The target was an ester cyclase from Pseudomonadota, possibly represented by a single domain.

Target sequence: MFKKPLLVFIIGLALSAGCSQDLAEVNKQTVRQMIAAINERDFEALDRLVAADVHRYSAATPGVTVENLEQFKAYLRQDLAAVPDASQEIKHLLGEDDLVAVHARYRGTQKGHFGPFPPTDKPLDIPFIAVLRLEQGKIAEMWVEWDNLNALTQLGHSPR

The binder was a nanobody (VHH), numbered here sequentially along its chain and not by an antibody scheme.

Starting sequence: QVQLQESGGGLVQAGGSLRLSCAASGRTFSDYHMGWFRQAPGKEREFVATVSSSGGRTVYADFVKGRFTLSRDNAKNMVYLQMNSLKPEDTAVYYCGAQVAIGDYPHRDYADYWGQGTQVTVSS

Here is the predicted structure of the unmutated complex.
């Protein structure tokens, strides 16, 4: 009664592999749309792109907590208060399964405070790396890293 | 969302004192850094003071020079700005502001939510 042909099993495996490739391309597009929305200051668009319980992790922002979409939008607004002309340019974008890896360029001018660091009116031009995990078509987790020594040096701040 | 209502503004002579209050309602007050900003006629809104959600860190604008004291009462959902040694240049509409706490440092350049403001007028 359990004499199903091996061919049926092989067909099922092939369909699984094809879905994985389609998922990675869809996920890459979602990440492109999120970065575009941030560049356009369209934070309402983030409701469609980012999970309500999103988590952002970064060693570059010690003590910063982002565990939901409201906090993520607050983080973005606080960044824009310091660097109102901030823009992000994707340099490389890779997708595999539910993960997307981003290499991007962040540019802007420090017009506001970065925590204890007063405004300098100096340009900031730094690369950053992020890995993002998507779930049910939305960004659910992100790990974002950059070199703060480089950033502070460009701005003329001393890390002390 | 949080809703903010200022009170305590008015007319005072130079050298006098006022105490501004800000009542918060809605979402959990302890989730916010709280601050005061002011806007004089024809000028942009400027930072006055902010206090962290825990109350452990307070930041003042340089022009305050010890004349103002910011405090918060998380049990009553209240923020207070005691303003002493007032000068005519302190004349402005004073706004209570709340910002979503995502770190240890209150951001001094903006808030996520604003009150309607209270007028402070210091006569010479």
């Amino acid at each position: 009664m359990f004499k199903k042909p091996l061919l049926v099993f092989i067909i099922g495996l092939a369909l699984s592999a094809g879905c994985s490739q389609d998922l990675a391309e869809v996920n890459k597009q979602t990440v492109r749309q999120m970065i575009a929305a941030i560049n356009e200051r369209d934070f309402e668009a983030l409701d469609r792109l980012v999970a309500a319980d999103v988590h952002r992790y970064s060693a570059a922002t010690p003590g910063v907590t982002v565990e939901n979409l409201e906090q993520f939008k607050a983080y973005l607004r606080q960044d824009l208060a310091a660097v109102p002309d901030a823009s992000q340019e994707i340099k490389h974008l890779l997708g595999e399964d539910d993960l997307v890896a981003v290499h991007a360029r962040y540019r802007g001018t420090q017009k506001g405070h970065f925590g204890p660091f007063p405004p300098t009116d100096k340009p900031l031009d730094i690369p950053f790396i992020a890995v993002l995990r998507l779930e049910q078509g939305k960004i659910a987790e992100m790990w974002v890293e950059w070199d703060n020594l480089n950033a502070l040096t460009q701005l003329g701040h001393s890390p002390r | 969302q949080v809703q903010l209502q200022e009170s305590g503004g008015g007319l005072v002579q130079a050298g006098g004192s006022l105490r501004l209050s800000c009542a918060a309602s809605g979402r959990t007050f302890s989730d916010y850094h709280m601050g005061w900003f002011r806007q004089a006629p024809g000028k942009e809104r400027e930072f006055v003071a902010t206090v962290s959600s825990s109350g452990g860190r307070t930041v003042y604008a340089d022009f305050v020079k010890g004349r103002f004291t910011l405090s918060r009462d998380n049990a009553k959902n209240m923020v207070y700005l005691q303003m002493n040694s007032l000068k005519p240049e302190d004349t402005a509409v004073y706004y209570c502001g709340a910002q979503v706490a995502i770190g240890d440092y209150p951001h001094r350049d903006y808030a996520d939510y604003w009150g309607q403001g209270t007028q402070v007028t210091v006569s010479s």

The site on the target comprised a helical surface (E70, Q71, A74, Y75, R77, Q78, A81 and A82) and two loop segments, G63 to T65 and G112 to H113. The starting nanobody met it mainly through CDR3, where all the edits below fell, while R27 of CDR1 formed a salt bridge with the target's E70. Every structure and outcome described here was computed, and none was measured.

## Candidate 1: I102F

I102F was predicted to diminish binding severely relative to the starting design. The isoleucine had nestled among the target's V64, Q71, A74, Y75 and Q78, while its backbone hydrogen-bonded to that of T65. With phenylalanine, no reliable binding pose emerged. A rigid aromatic ring may have been a poor fit for a space that suited a compact, branched side chain.

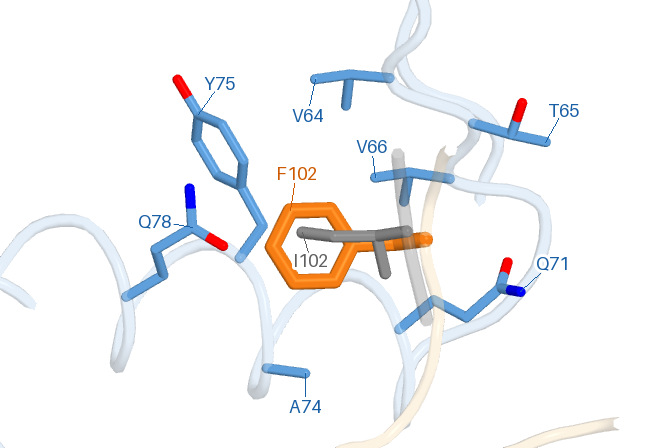
I102F is shown near the target's V64, T65, Y75 and Q78, with the old side chain in gray, the new one in orange and target residues in blue. Only one of the repeated predictions is pictured each time, with dashes for its possible hydrogen bonds; a bond that most other predictions lack is treated as absent in the text.

## Candidate 2: D109S

With D109S, the design ranked far worse than the start. The aspartate had rested against the target's G112 and hydrogen-bonded to both the backbone and side chain of H113. The serine variant could not be placed with confidence, perhaps because a short hydroxyl side chain lacked the reach and paired oxygens of a carboxylate.

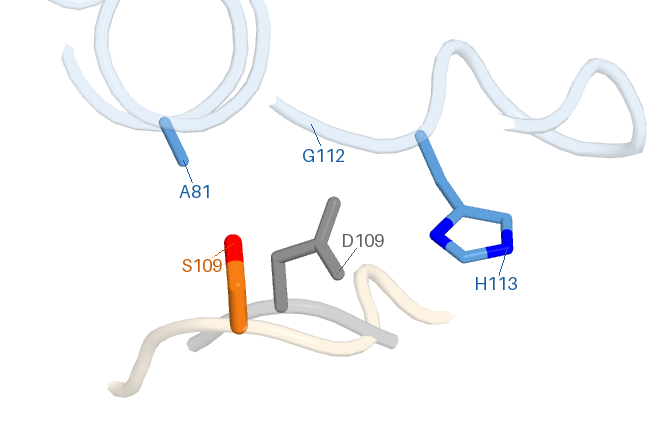
D109S is shown with the target's A81, G112 and H113.

## Candidate 3: H107N

Predicted binding was improved by H107N. The histidine had touched the target's Q78 and A81 and hydrogen-bonded to the backbones of Q78 and H113. Asparagine kept only the contact with Q78, but the binder's D109 now also lay against the target's H113. Lost hydrogen bonds would not explain a gain; possibly the smaller residue let its neighbours settle more comfortably. This candidate became the running best.

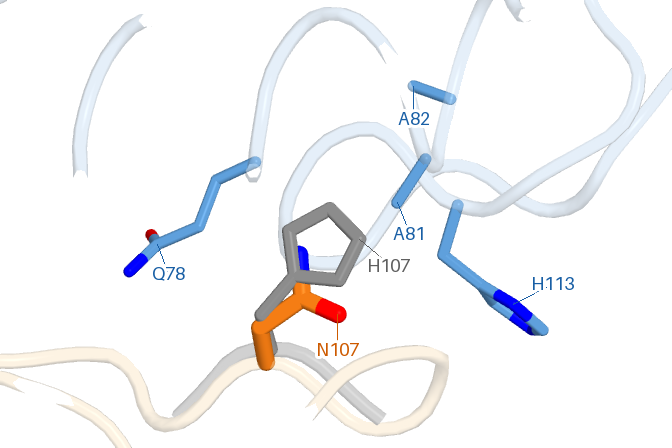
H107N is shown with the target's Q78, A81, A82 and H113.

## Candidate 4: V100G, I102T and Y105R

The predicted effect of combining V100G, I102T and Y105R was strongly negative. In the running best, V100 had lain against the target's E70, Q71 and A74, I102 beside V64 and Y75, and Y105 against G115 and P116. The variant had no dependable pose. Stripping nonpolar surface from positions 100 and 102 was a plausible cause, although no edit could be blamed individually.

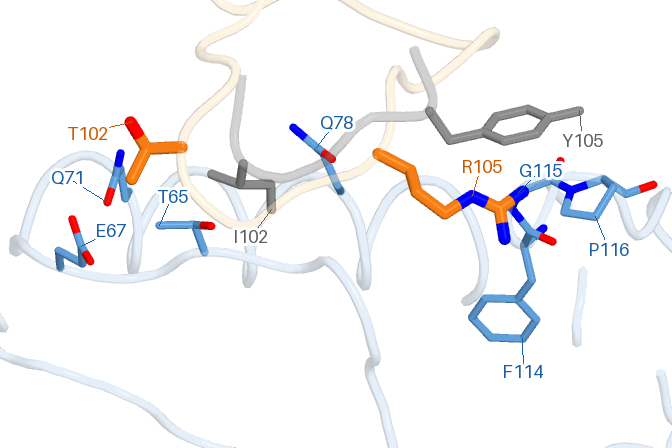
I102T and Y105R are laid onto the earlier design's pose, near the target's T65, Q71, Q78, G115 and P116.

## Candidate 5: Y105N

Y105N left predicted binding essentially unchanged. The tyrosine's contacts with the target's G115 and P116 disappeared, and asparagine found no stable partner. The binder's V100 also lost its backbone hydrogen bond to the target's Q78. These interactions apparently contributed little, and the running best was retained.

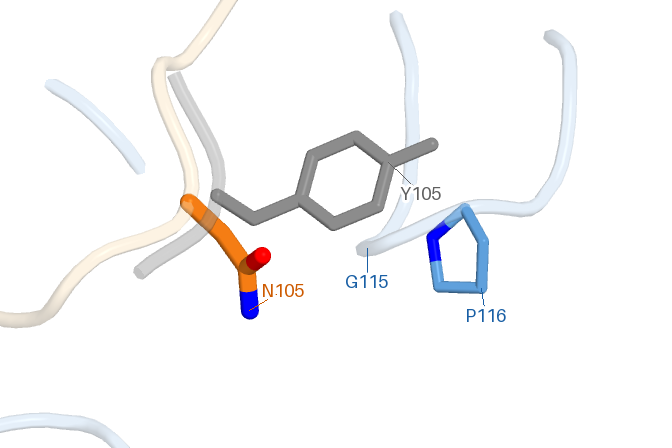
Y105N is shown with the target's G115 and P116.

## Candidate 6: I102Q

I102Q was expected to reduce affinity sharply. Isoleucine had offered a hydrocarbon surface to the target's V64, A74 and Y75, whereas glutamine yielded no trustworthy complex. An amide is costly to bury without hydrogen-bonding partners, so polarity as well as shape probably mattered here.

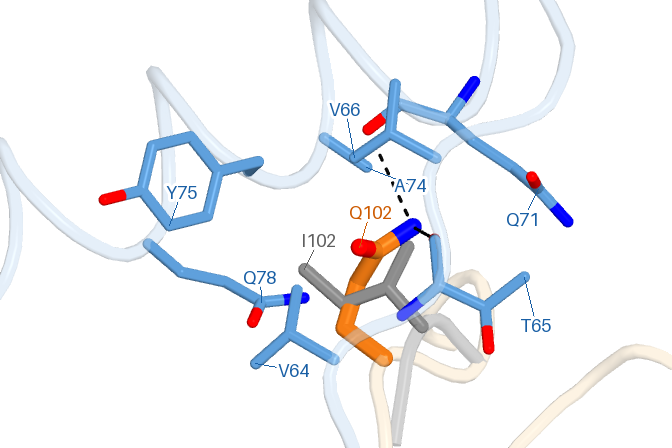
I102Q is shown among the target's V64, T65, Q71, A74, Y75 and Q78.

## Candidate 7: I102T, Y110K and Y113T

Together, I102T, Y110K and Y113T ranked far worse than the running best. Besides the contacts of I102, they put at risk those of Y110 with the target's R77, Q78 and A81, and the hydrogen bond from the binder's Y113 to the target's E70. The variant's placement was uncertain. Threonine made position 102 smaller and more polar, and lysine may have brought positive charge near R77, but these effects could not be separated.

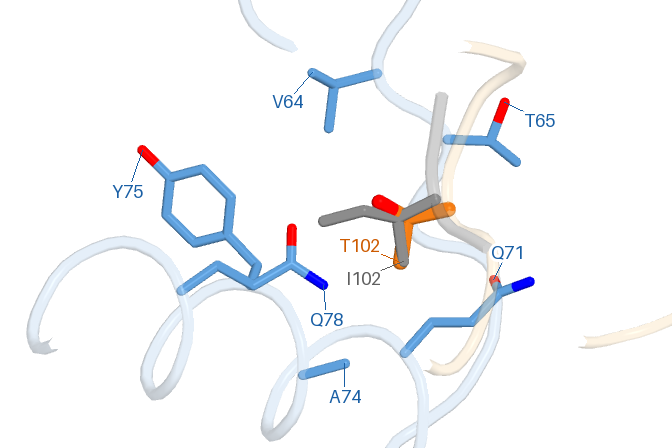
I102T is laid onto the earlier design's pose, among the target's V64, T65, Q71, A74, Y75 and Q78.

## Candidate 8: Y105S

The predicted effect of Y105S was neutral. Like asparagine, serine gave up the contacts with the target's G115 and P116 without forming lasting replacements, and the backbone bond from the binder's V100 to the target's Q78 again vanished. This strengthened the inference that the ring at 105 was dispensable. The edit was not carried forward.

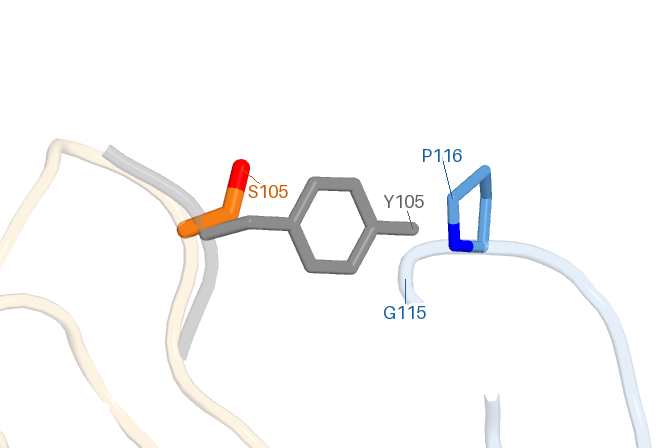
Y105S is shown with the target's G115 and P116.

## Candidate 9: V100I, G103S and Y110T

The combination of V100I, G103S and Y110T was predicted to boost binding. I100 kept the valine's contacts with the target's E70, Q71 and A74, though not its backbone bond to Q78. Where glycine had only grazed the target's G63 and V64, S103 sat against V64. T110 retained Q78 and A81 but no longer reached R77.

Elsewhere in the binder, D112 gained contact with the target's A74, and Y105 left G115 and P116. The loop may have fitted the helix more closely, but the credit belonged to the set as a whole. All three edits joined H107N in the running best.

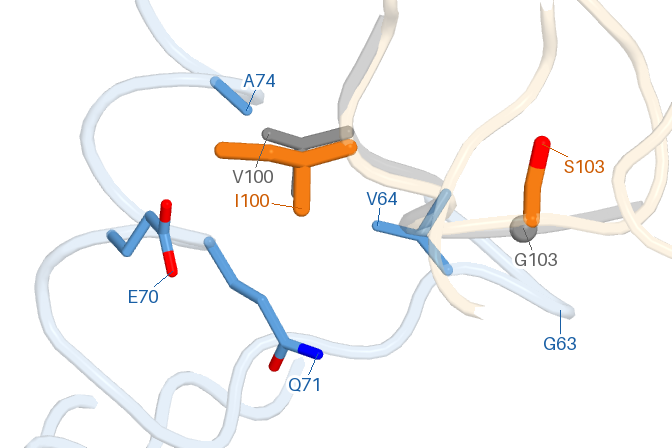
V100I and G103S are shown with the target's G63, V64, E70, Q71 and A74.

## Candidate 10: R108Y

R108Y ranked worse than the running best. Both arginine and tyrosine lay against the target's H113, so the contacts did not explain the decline. The flexibility or charge of arginine may have been useful.

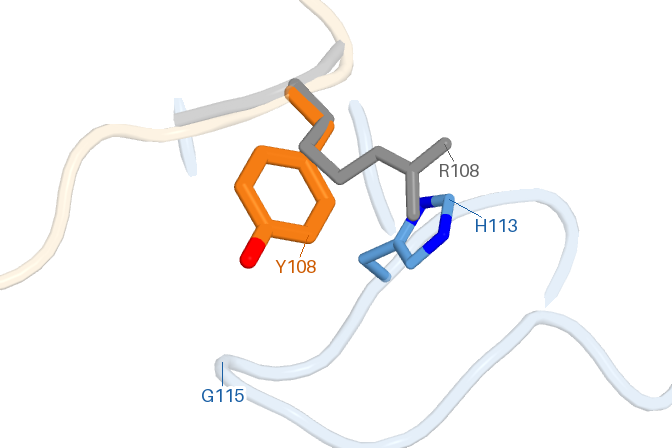
R108Y is shown with the target's H113 and G115.

## Candidate 11: I102F

Applied to the current running best, I102F reduced predicted binding, though less drastically than in candidate 1. Phenylalanine preserved the backbone bond to the target's T65 and the contacts with Q71, A74, Y75 and Q78, but lost V64. The binder's A101 gained a backbone hydrogen bond to the target's Q71, while its D112 parted from A74. The ring seemed to be accommodated only at the expense of the surrounding fit.

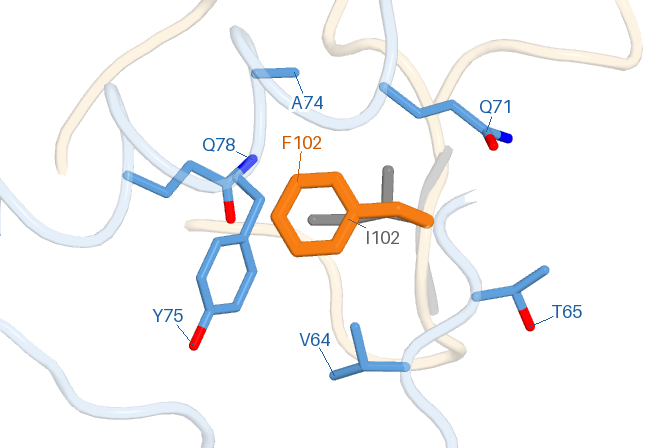
I102F is shown among the target's V64, T65, Q71, A74, Y75 and Q78.

## Candidate 12: D109S

On this background, D109S was again expected to reduce affinity greatly. Serine touched the target's A81, abandoning the aspartate's contacts with G112 and H113, hydrogen bonds included. The damage spread: the binder's I100, T110 and D112 lost the target's Q71, Q78 and A74, respectively. This suggested that D109 held the wider CDR3 loop in register.

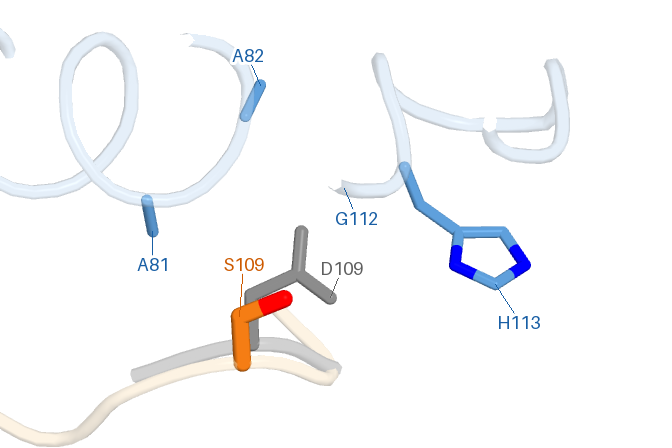
D109S is shown with the target's A81, A82, G112 and H113.

## Candidate 13: N107L

For N107L, the predicted effect was negative. Leucine met the target's Q78, as asparagine had. The binder's I100 gained a backbone bond to Q78 and its Y105 touched the target's G115, but contacts of I100 with Q71 and of D112 with A74 were lost. A bulkier, nonpolar residue may have nudged the loop out of its preferred position.

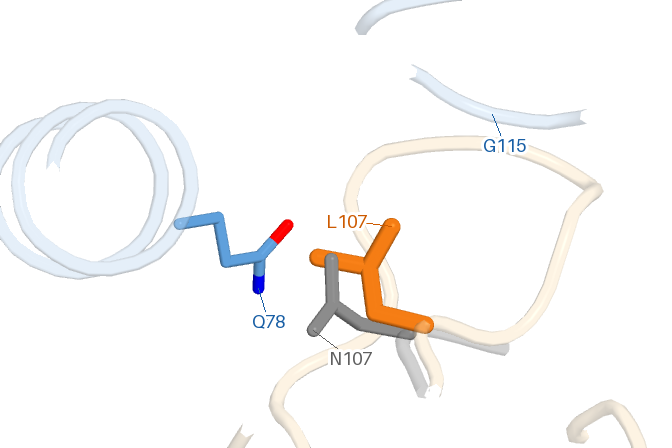
N107L is shown with the target's Q78 and G115.

## Candidate 14: N107R

Predicted binding was greatly reduced by N107R. Arginine maintained the contact with the target's Q78 but placed a positive charge close to R77. The binder's D109 lost its contact with the target's G112 and its hydrogen bonds to H113, while Y105 returned to G115 and P116. Charge repulsion and added bulk probably dislodged the aspartate.

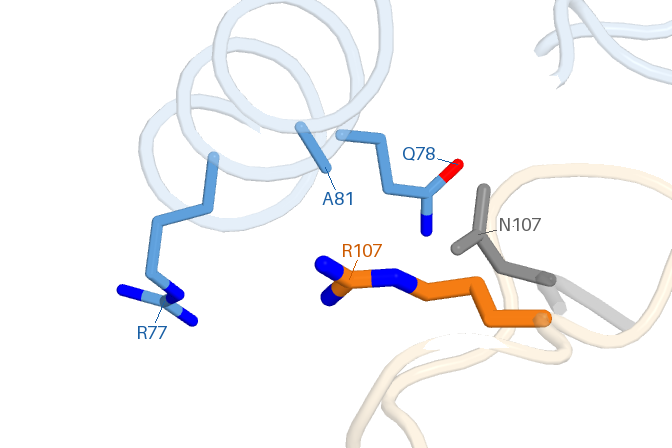
N107R is shown with the target's R77, Q78 and A81.

## Candidate 15: I100T

I100T ranked about level with the running best. Threonine kept the isoleucine's contacts with the target's E70, Q71 and A74 and added a hydrogen bond to E70, as did the binder's Y32. These bonds may simply have offset the smaller nonpolar surface. The edit was not retained.

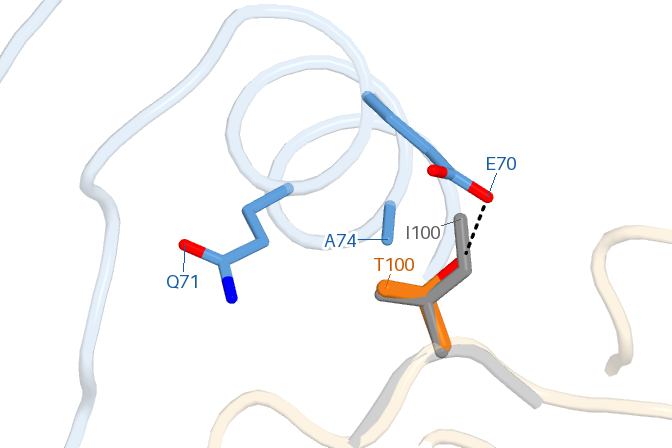
I100T is shown with the target's E70, Q71 and A74.

## The resulting design

Candidate 9 was the best overall, carrying V100I, G103S, H107N and Y110T. It ranked far better than the start, and its interface was predicted with confidence.

Final sequence: QVQLQESGGGLVQAGGSLRLSCAASGRTFSDYHMGWFRQAPGKEREFVATVSSSGGRTVYADFVKGRFTLSRDNAKNMVYLQMNSLKPEDTAVYYCGAQIAISDYPNRDTADYWGQGTQVTVSS

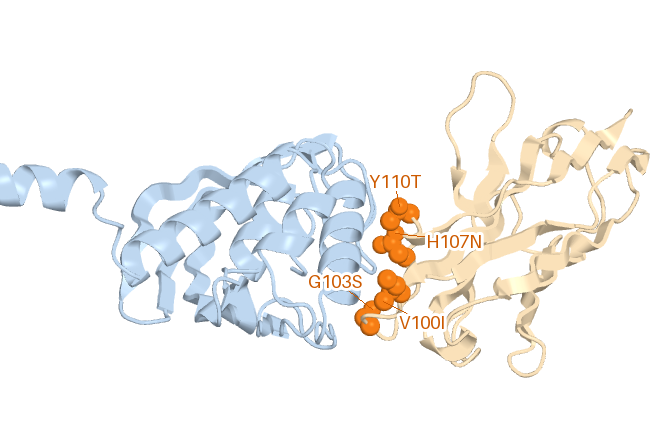
The whole final complex is shown with the target in pale blue, the binder in pale orange and side chains that differ from the start as orange spheres.

The predictions favored two anchors in CDR3. One was isoleucine at 102, whose branched hydrocarbon sat between the target's V64 and the helix while its backbone paired with T65. The other was aspartate at 109, hydrogen-bonded to the target's H113. Around them, the predictions favored a small, neutral, polar residue at 107 and arginine over tyrosine at 108. Position 100 accepted isoleucine or threonine, and 105 needed no aromatic ring. S103 and T110 belonged to the favored set without being tested alone, while the binder's D112 formed a salt bridge with the target's R77 and its Y113 hydrogen-bonded to E70.

The changes to avoid, on these predictions, were an aromatic or polar replacement at 102, shortening D109 to serine, and a bulkier residue at 107, above all one that brought positive charge toward the target's R77.